# A minibinder against a HipA N-terminal domain-containing protein

## The starting interface

The starting design is an 86-residue minibinder set against a HipA N-terminal domain-containing protein from Pseudomonadota. All structures here are computed, and every effect on binding is a prediction drawn from them rather than a measurement.

Target sequence: MGTLRVWMNGVEVALWDDVRNGSSRLSYVSQWVSSPQSRPLSLSLPLLPEGESHRGNVVNDYFDNLLPDNVTIRNRIRDRFATRSSDTFDLLEAIGRDCVGAVQLLPPAHPPGDVQQIPAV

Starting design: SLFNAAMATALDLLDQVLPPSIKPKRLRMTRIETVDEDGNITLDMRLEFYYTKDGVDYVIIVNIDAVEDKDGNITVDGSVTEEQLN

Predicted complex (target, then binder):
Amino acid sequence: MGTLRVWMNGVEVALWDDVRNGSSRLSYVSQWVSSPQSRPLSLSLPLLPEGESHRGNVVNDYFDNLLPDNVTIRNRIRDRFATRSSDTFDLLEAIGRDCVGAVQLLPPAHPPGDVQQIPAV
Amino acid sequence: SLFNAAMATALDLLDQVLPPSIKPKRLRMTRIETVDEDGNITLDMRLEFYYTKDGVDYVIIVNIDAVEDKDGNITVDGSVTEEQLN
């Protein structure tokens, strides 16, 4: 079980909670939802009011698609970076800072100064 | 998939230059995937694997150019270089 903060173009947009029973949850940050620049991470993950979240496979599918889906390749990444497992959360906790386009995945205590900025189009 | 094949090649190239006992501490990756007018998918990737050995910082740079044609045939070309950072 763990939490990653989801950043897009230097702005924190969501929290991703990896719940032990495979019940993932994604909650948009209220400051992002109220922002004039707000947009969803994906068409499958529309913006929701504060206190509401996406759960289950729609969340898992979004983050799974950021990584290779072949199990052998996931295991090679696990071994090469010495991650806890080849599960999506564990791989992205290790490598998601600089590997997912305009999106960065950071631990809750990580300072925002390491967040990559990419101009919006 | 094209991304799976590209990543497999990138890891193969990394293994040619970095012993398995040395773990990269960071990966920076950029990728651009496009579909041409004939339905071919192209993938251009740059991967930067950062590691430190004996107090010296290095980056291994892998560049991948991959194509999946409309029939599903995949070709992957790649290169690897290493640079000392300090």
């Amino acid at each position: 079980m763990g939490t990653l903060r989801v950043w897009m173009n230097g702005v924190e947009v969501a929290l991703w909670d990896d719940v032990r029973n495979g019940s993932s949850r994604l909650s948009y940050v209220s400051q992002w939802v109220s922002s004039p620049q707000s947009r969803p991470l994906s068409l499958s993950l529309p913006l929701l009011p504060e206190g509401e979240s996406h759960r289950g496979n729609v969340v898992n599918d979004y983050f799974d698609n950021l990584l290779p889906d072949n199990v052998t390749i996931r295991n090679r990444i696990r071994d090469r970076f010495a991650t806890r497992s080849s599960d999506t959360f564990d791989l992205l906790e290790a490598i998601g800072r600089d590997c997912v386009g305009a999106v960065q995945l950071l631990p809750p205590a990580h300072p925002p100064g390491d967040v990559q900025q990419i101009p919006a189009v | 998939s094209l991304f799976n094949a590209a990543m497999a090649t990138a890891l193969d190239l990394l293994d040619q230059v970095l012993p398995p006992s040395i773990k990269p501490k960071r990966l920076r990756m950029t990728r651009i995937e496009t579909v041409d007018e004939d339905g071919n998918i192209t993938l251009d990737m740059r991967l930067e694997f950062y590691y430190t050995k004996d107090g010296v910082d290095y980056v291994i740079i892998v560049n991948i150019d991959a194509v999946e044609d409309k029939d599903g045939n995949i070709t992957v070309d790649g290169s690897v270089t290493e640079e000392q950072l300090n």

The binder's first helix runs along the target, with F3 on target L67 and P68, N4 hydrogen-bonded to target D69 and N70, and M7 and A8 against target I73. Binder L11 leans on target R76, which also forms salt bridges with binder D12 and D15. Target R80 meets binder L14, D15 and L18, and hydrogen-bonds to the backbone of the loop that follows the helix. Binder P24, L27 and F49 gather around target F81, while M29 in the first strand makes a backbone hydrogen bond with target D98.

Each trial is compared with the baseline, the best design up to that point. Substitutions are always in the binder, and other residues numbered 65 or above belong to the target.

## The strands and the first helix

Trial 1 combines L14→I, R31→H and F49→M, and is predicted to be harmful. I14 only grazes target R80, and H31 gives up the arginine's faint contact with target N65 and L66, although M49 still reaches F81. Binder P24 also leaves R80, and M29 loses its backbone bond to D98. The interface loosens in several places, so no single substitution can be blamed.

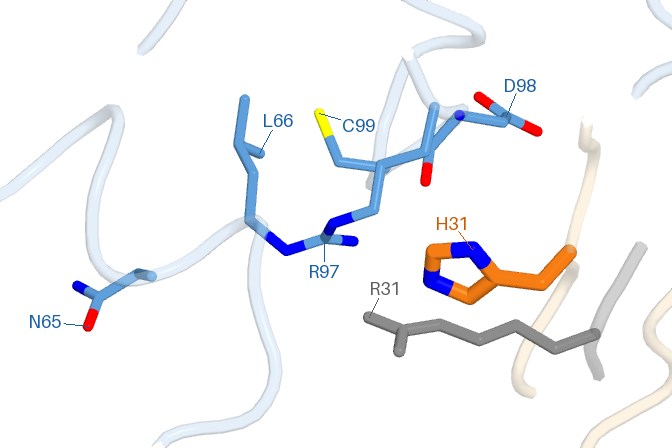
R31→H near target N65, L66 and R97, with the old side chain in gray, the new one in orange and target residues in blue. Dashes in these pictures mark polar contacts in a single prediction; only those that persist from model to model count as bonds in the text.

In trial 2, P24→I, L27→V and M29→L are predicted to be harmless, with no clear gain. Unlike proline, isoleucine has a backbone NH, and I24 adds a main-chain hydrogen bond to target R80. L29 preserves the methionine's contacts, but the shorter V27 no longer reaches target C99, and binder N4 lets go of N70. Gains and losses may cancel. The starting design remains the baseline.

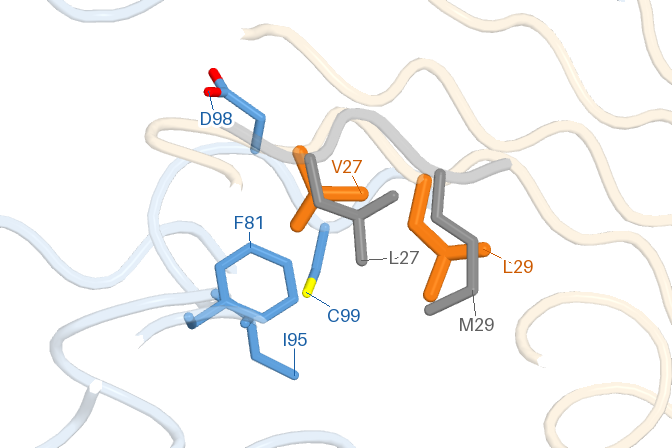
L27→V and M29→L beside target F81, I95, D98 and C99.

Trial 3 brings A8→V, L14→I and L27→D, a set predicted to be harmful. V8 and I14 still contact target I73 and R80, but D27 keeps only I95 of the leucine's partners, losing F81 and C99. The binder moves, and its N4 loses bonds to the target backbone. A carboxylate is costly to bury among nonpolar side chains, which makes D27 the likeliest cause.

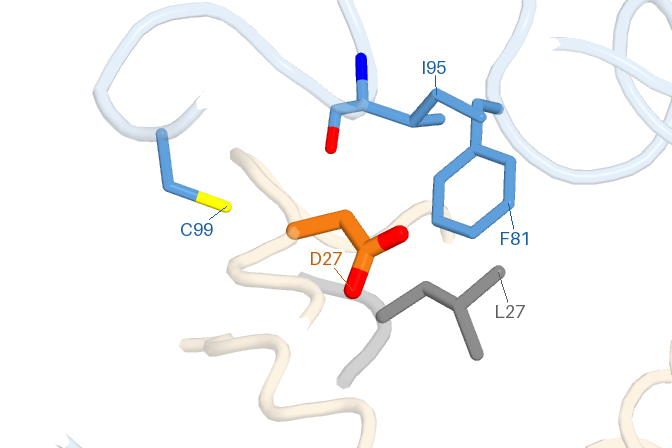
L27→D among target F81, I95 and C99.

Trial 4 tests N4→V, L14→K and R26→Q. The combination is predicted to be very harmful, and the binder can no longer be placed reliably, leaving no new contacts to interpret. Valine cannot reproduce the side-chain hydrogen bonds of N4, lysine puts a positive charge near target R80, and glutamine cannot form R26's salt bridge with target D98. Any of these could contribute.

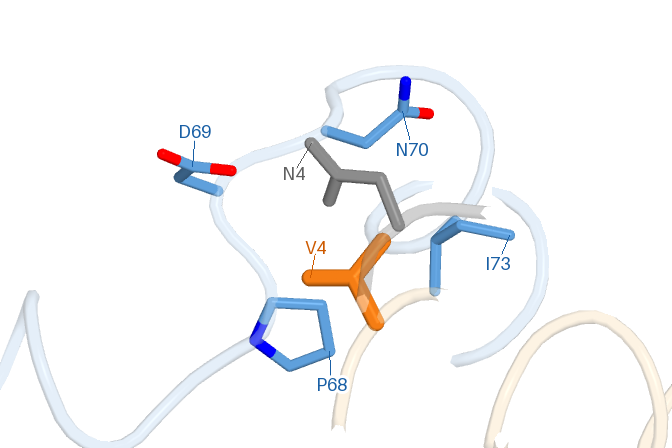
N4→V with target P68, D69, N70 and I73.

With L18→Y, R28→Q and M29→F, trial 5 is predicted to be strongly harmful. Y18 retains the leucine's contacts with target R80, but the binder settles differently and its strand comes away. Q28 leaves target D98, while F29 loses both the backbone bond to D98 and the contact with C99. The detached strand edge plausibly explains much of the damage.

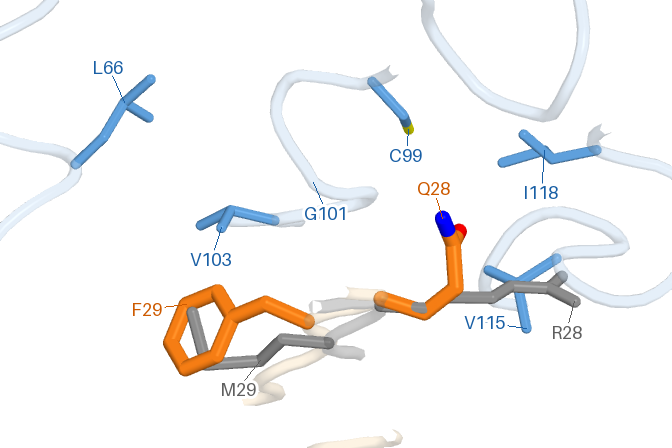
R28→Q and M29→F near target L66, C99 and G101, with the old binder overlaid on the new pose.

For trial 6, L11→Q, D12→S and P20→A are together predicted to be severely harmful. The position of the binder becomes uncertain. In the baseline, L11 lies against target R76 and D12 pairs with its charge, whereas P20 only brushes R80. Removing both nonpolar and charged support for R76 is a reasonable, though untested, explanation.

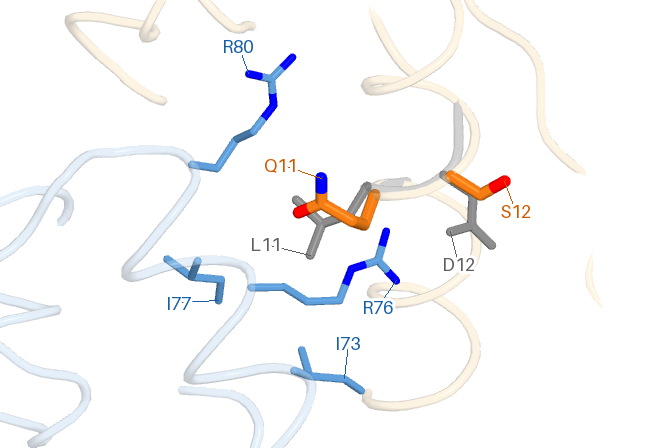
L11→Q and D12→S near target I73, R76, I77 and R80, with the variant overlaid on the earlier pose.

## The loop beside target R80

Trial 7 makes the single substitution I22→R, which is predicted to be harmless but no improvement. Both residues hydrogen-bond to target R80 through their backbone, so the side chain appears to matter little. The baseline is unchanged.

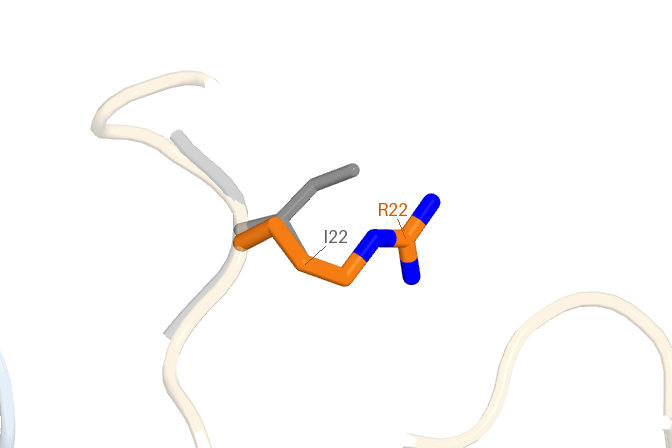
I22→R, with no target residue near enough to be drawn.

Trial 8 introduces P20→K, E37→K and V67→F, and the predicted effect is neutral. K20 turns a glancing contact with target R80 into a backbone hydrogen bond, without evident benefit. Binder positions 37 and 67 have no lasting contact with the target before or after. This set is not kept.

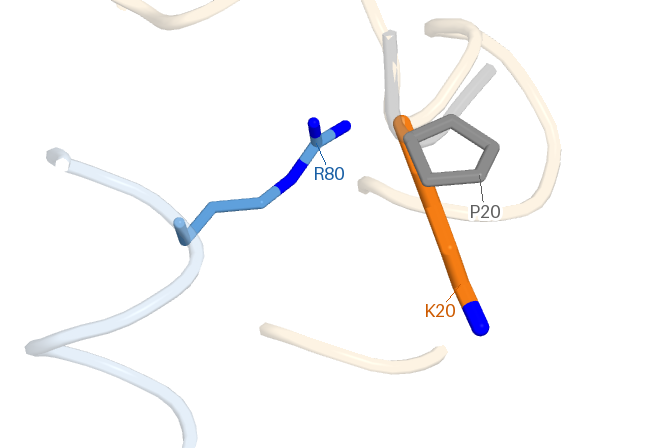
P20→K next to target R80.

In trial 9, P24→L alone is predicted to be helpful. L24 stays against target F81 and gains the main-chain bond to R80 seen earlier with isoleucine. The improvement comes even though binder F3 loses target L67 and N4 loses its bonds to the backbone of D69 and N70. Replacing proline probably frees an NH for the target while leucine maintains the nonpolar contact. This variant becomes the baseline.

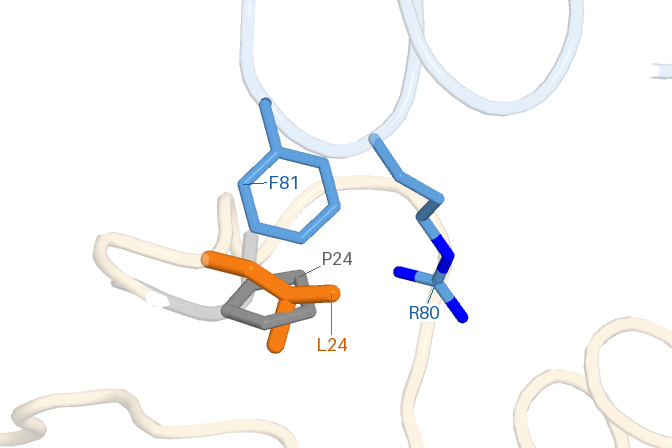
P24→L beside target R80 and F81.

## The surface around target F81 and I95

Trial 10 applies R26→L, L27→I and R31→L, and is predicted to be very harmful. L26 abandons the salt bridge with target D98 and takes over F81 and I95, while I27 is displaced toward target P119 and L31 just brushes C99. Binder R28 leaves D98, and L14 and L18 leave R80. The strand appears to have slipped out of register, perhaps because a new leucine competes for the site that L27 occupied.

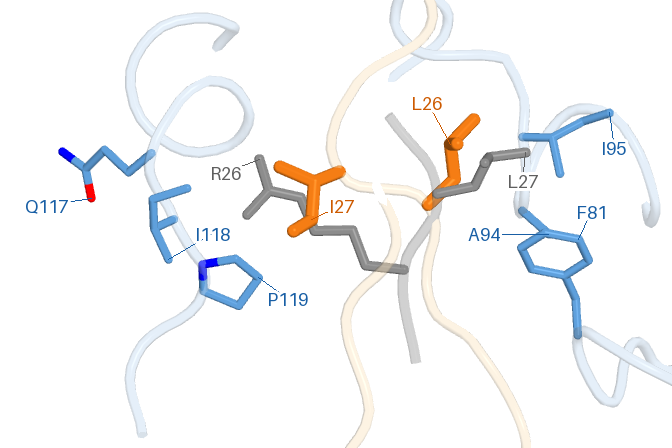
L27→I and R26→L near target F81, I95 and P119, with the old binder overlaid on the new pose.

Trial 11 joins M7→W, E37→K and F49→W, a combination predicted to be helpful. Where M7 reached only target I73 in the baseline, W7 spans P68, I73, I77 and I95. W49 firms up a marginal contact with F81, and K37 stays clear of the target. Binder F3, N4 and A8 also recover contacts. The broad indole rings probably fill the nonpolar surface better, although neither tryptophan is tested alone. All three substitutions enter the baseline.

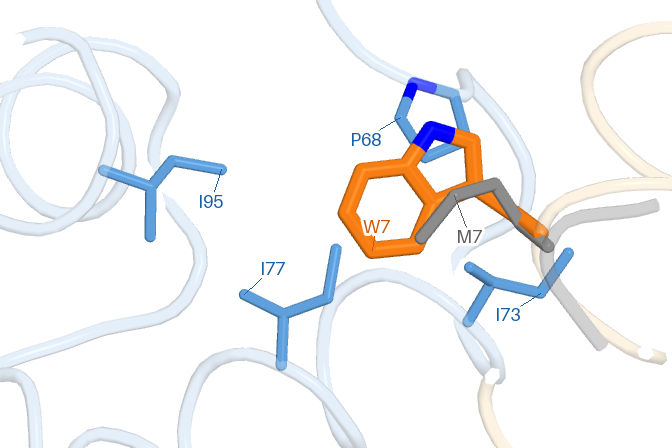
M7→W with target P68, I73, I77 and I95.

## The helix and loop from target P68 to R80

In trial 12, L11→Y, L14→V and R28→A are predicted to be strongly harmful. Y11 actually extends the leucine's reach from target R76 to I77 and R80, and hydrogen-bonds to the I77 backbone. However, V14 hardly meets R80, and binder F3 and A8 lose target L67 and I73. A28 still touches D98. The tyrosine may unseat the helix, but the contacts do not fully explain so large a decline.

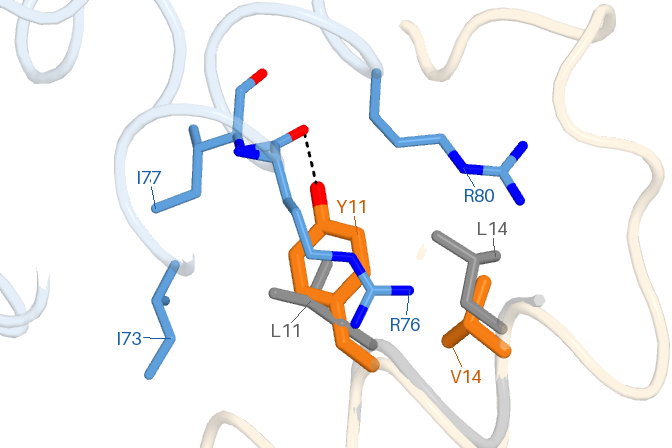
L11→Y and L14→V facing target I73, R76, I77 and R80.

Trial 13 carries F3→L, D15→T and R31→K, and is predicted to be harmful. L3 only skims target L67 and P68, and T15 exchanges salt bridges with R76 and R80 for a hydrogen bond to R80. Position 31 remains peripheral. Binder L18 and I22 also lose contacts with R80, and L27 with I95. The smaller side chain at position 3 and the missing charge at 15 are both plausible causes.

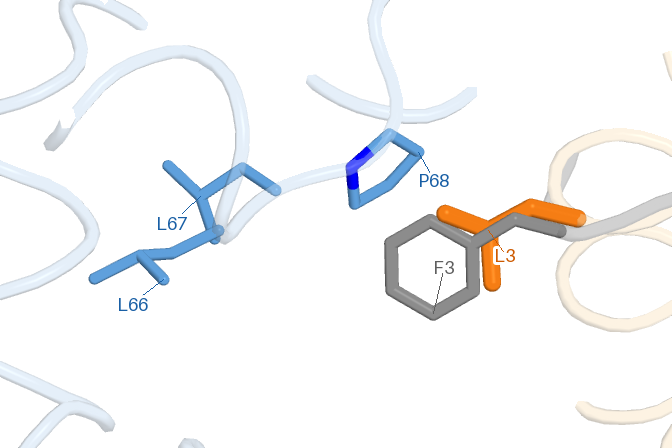
F3→L near target L66, L67 and P68.

The lone substitution of trial 14, L18→F, is predicted to be harmful. The backbone bond to target R80 survives, but the ring does not rest against the arginine as leucine does, and binder L27 loses target C99. New hydrogen bonds from binder N4 and R31 do not compensate. A flat, rigid ring seems to suit this spot less well than an aliphatic side chain.

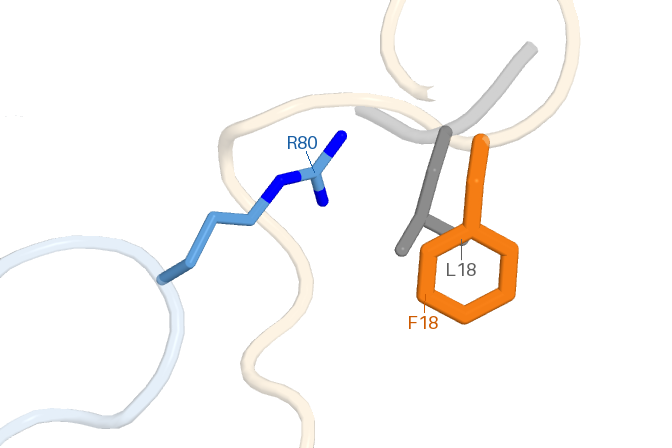
L18→F beside target R80.

Trial 15 combines L11→V, D15→Q and I22→L, with a harmful predicted effect. V11 still contacts target R76 and L22 keeps the backbone bond to R80, but neutral Q15 forms no salt bridge with either arginine. Binder N4 also slips off target I73. Together with trial 13, this suggests that the charge at position 15 matters.

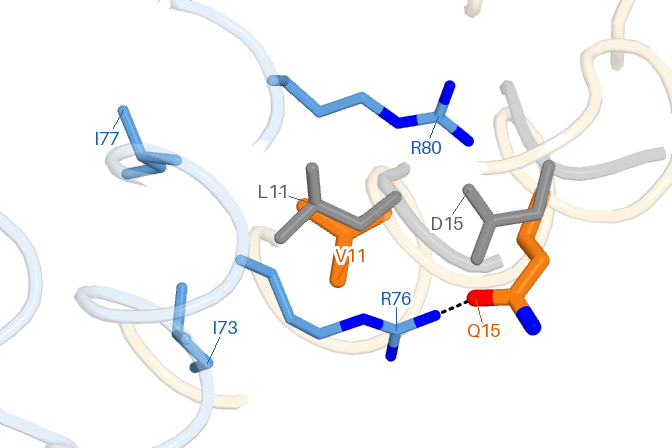
D15→Q and L11→V with target I73, R76, I77 and R80.

In trial 16, L18→I is predicted to be harmless. Isoleucine preserves both the backbone bond and the side-chain contact with target R80, supporting the aliphatic preference inferred from trial 14. With no clear gain, the baseline retains leucine.

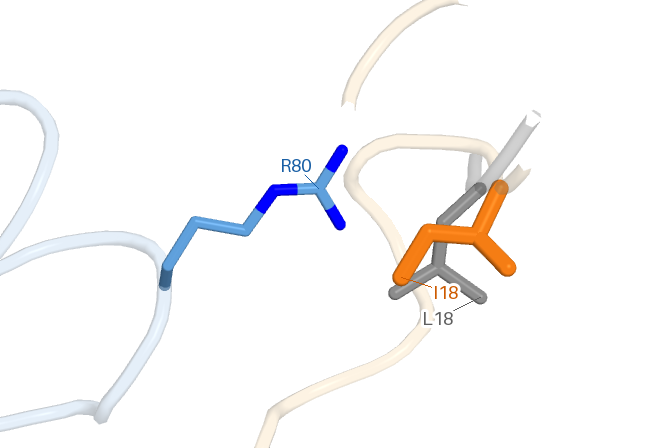
L18→I beside target R80.

Trial 17 makes L18→Y, P20→G and L24→A, and the set is predicted to be severely harmful. The binder repositions, Y18 loses side-chain contact with target R80, and A24 touches F81 but no longer bonds to R80. Binder P19, I22 and K23 lose their hydrogen bonds as well. Alanine has a backbone NH, so that group alone is insufficient. A flexible glycine and a smaller anchor at position 24 may leave the loop unable to hold its shape.

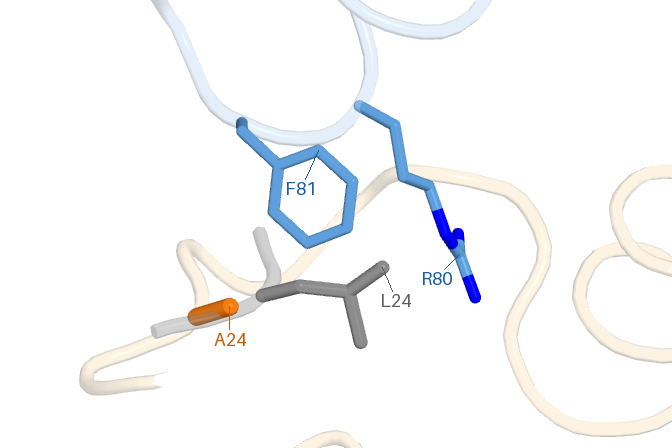
L24→A near target R80 and F81.

For trial 18, F3→L, L11→V and P20→K are predicted to be very harmful. L3 again makes only faint contact with target L67 and P68, and binder N4 leaves I73. V11 stays on R76, and K20 grazes R80 much as proline does. The start of the helix seems less well anchored, but these modest changes do not account for the size of the effect.

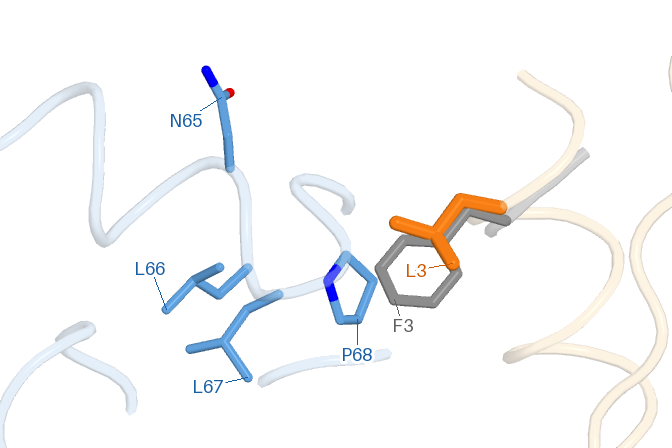
F3→L with target N65, L66, L67 and P68.

Trial 19 tests D15→E, L18→Q and M29→F, which are predicted to be harmful. E15 keeps the salt bridge with target R76 but not R80, suggesting that length matters as well as charge. Q18 and F29 retain their backbone bonds but lose side-chain contact with R80 and C99, respectively, and binder L27 also leaves C99. The individual effects cannot be separated.

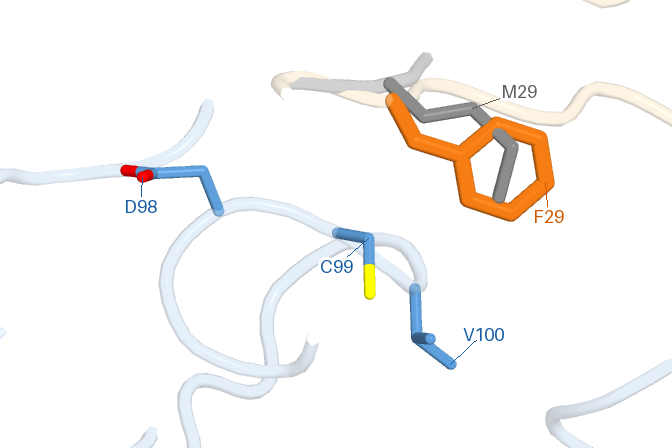
M29→F near target D98, C99 and V100.

## The final design

The best design is that of trial 11, which carries M7→W, P24→L, E37→K and F49→W. It is predicted to bind better than the starting design, and its interface is modelled with confidence.

Final design: SLFNAAWATALDLLDQVLPPSIKLKRLRMTRIETVDKDGNITLDMRLEWYYTKDGVDYVIIVNIDAVEDKDGNITVDGSVTEEQLN

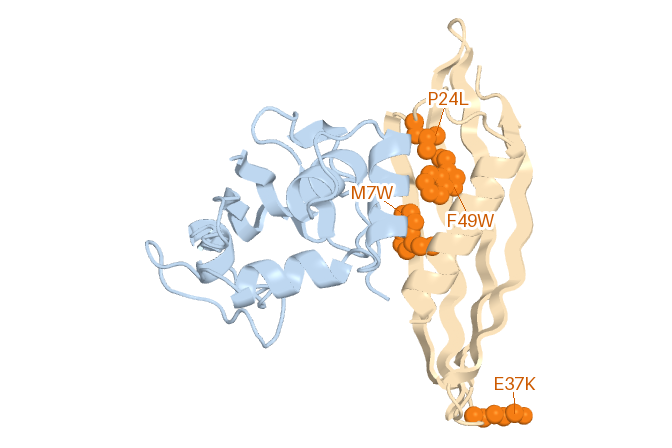
The final complex, with the target in pale blue, the binder in pale orange and the side chains that differ from the start as orange spheres.

## What the target wants from a binder

The predictions favor broad nonpolar coverage of target P68, I73, I77, F81, I95 and C99. The binder supplies this with phenylalanine at position 3, tryptophans at 7 and 49, and leucines at 24 and 27. At position 24, replacing proline with leucine also allows a backbone bond to target R80, the only gain traced to a single substitution.

Around target R76 and R80, the predictions favor aspartates at binder positions 12 and 15, leucines at 11 and 14, and leucine or isoleucine at 18. They also favor keeping N4 for its hydrogen bonds to target D69, and methionine or leucine at 29, where the backbone pairs with target D98. Position 22 works through its backbone and tolerates arginine.

An aromatic ring at position 18 is disfavored, with phenylalanine predicted to be harmful on its own. On weaker evidence from combined substitutions, the predictions also argue against a charge at 27, a smaller side chain at 3, neutral residues at 12 or 15, leucine at 26, phenylalanine at 29, and glycine at 20 paired with alanine at 24.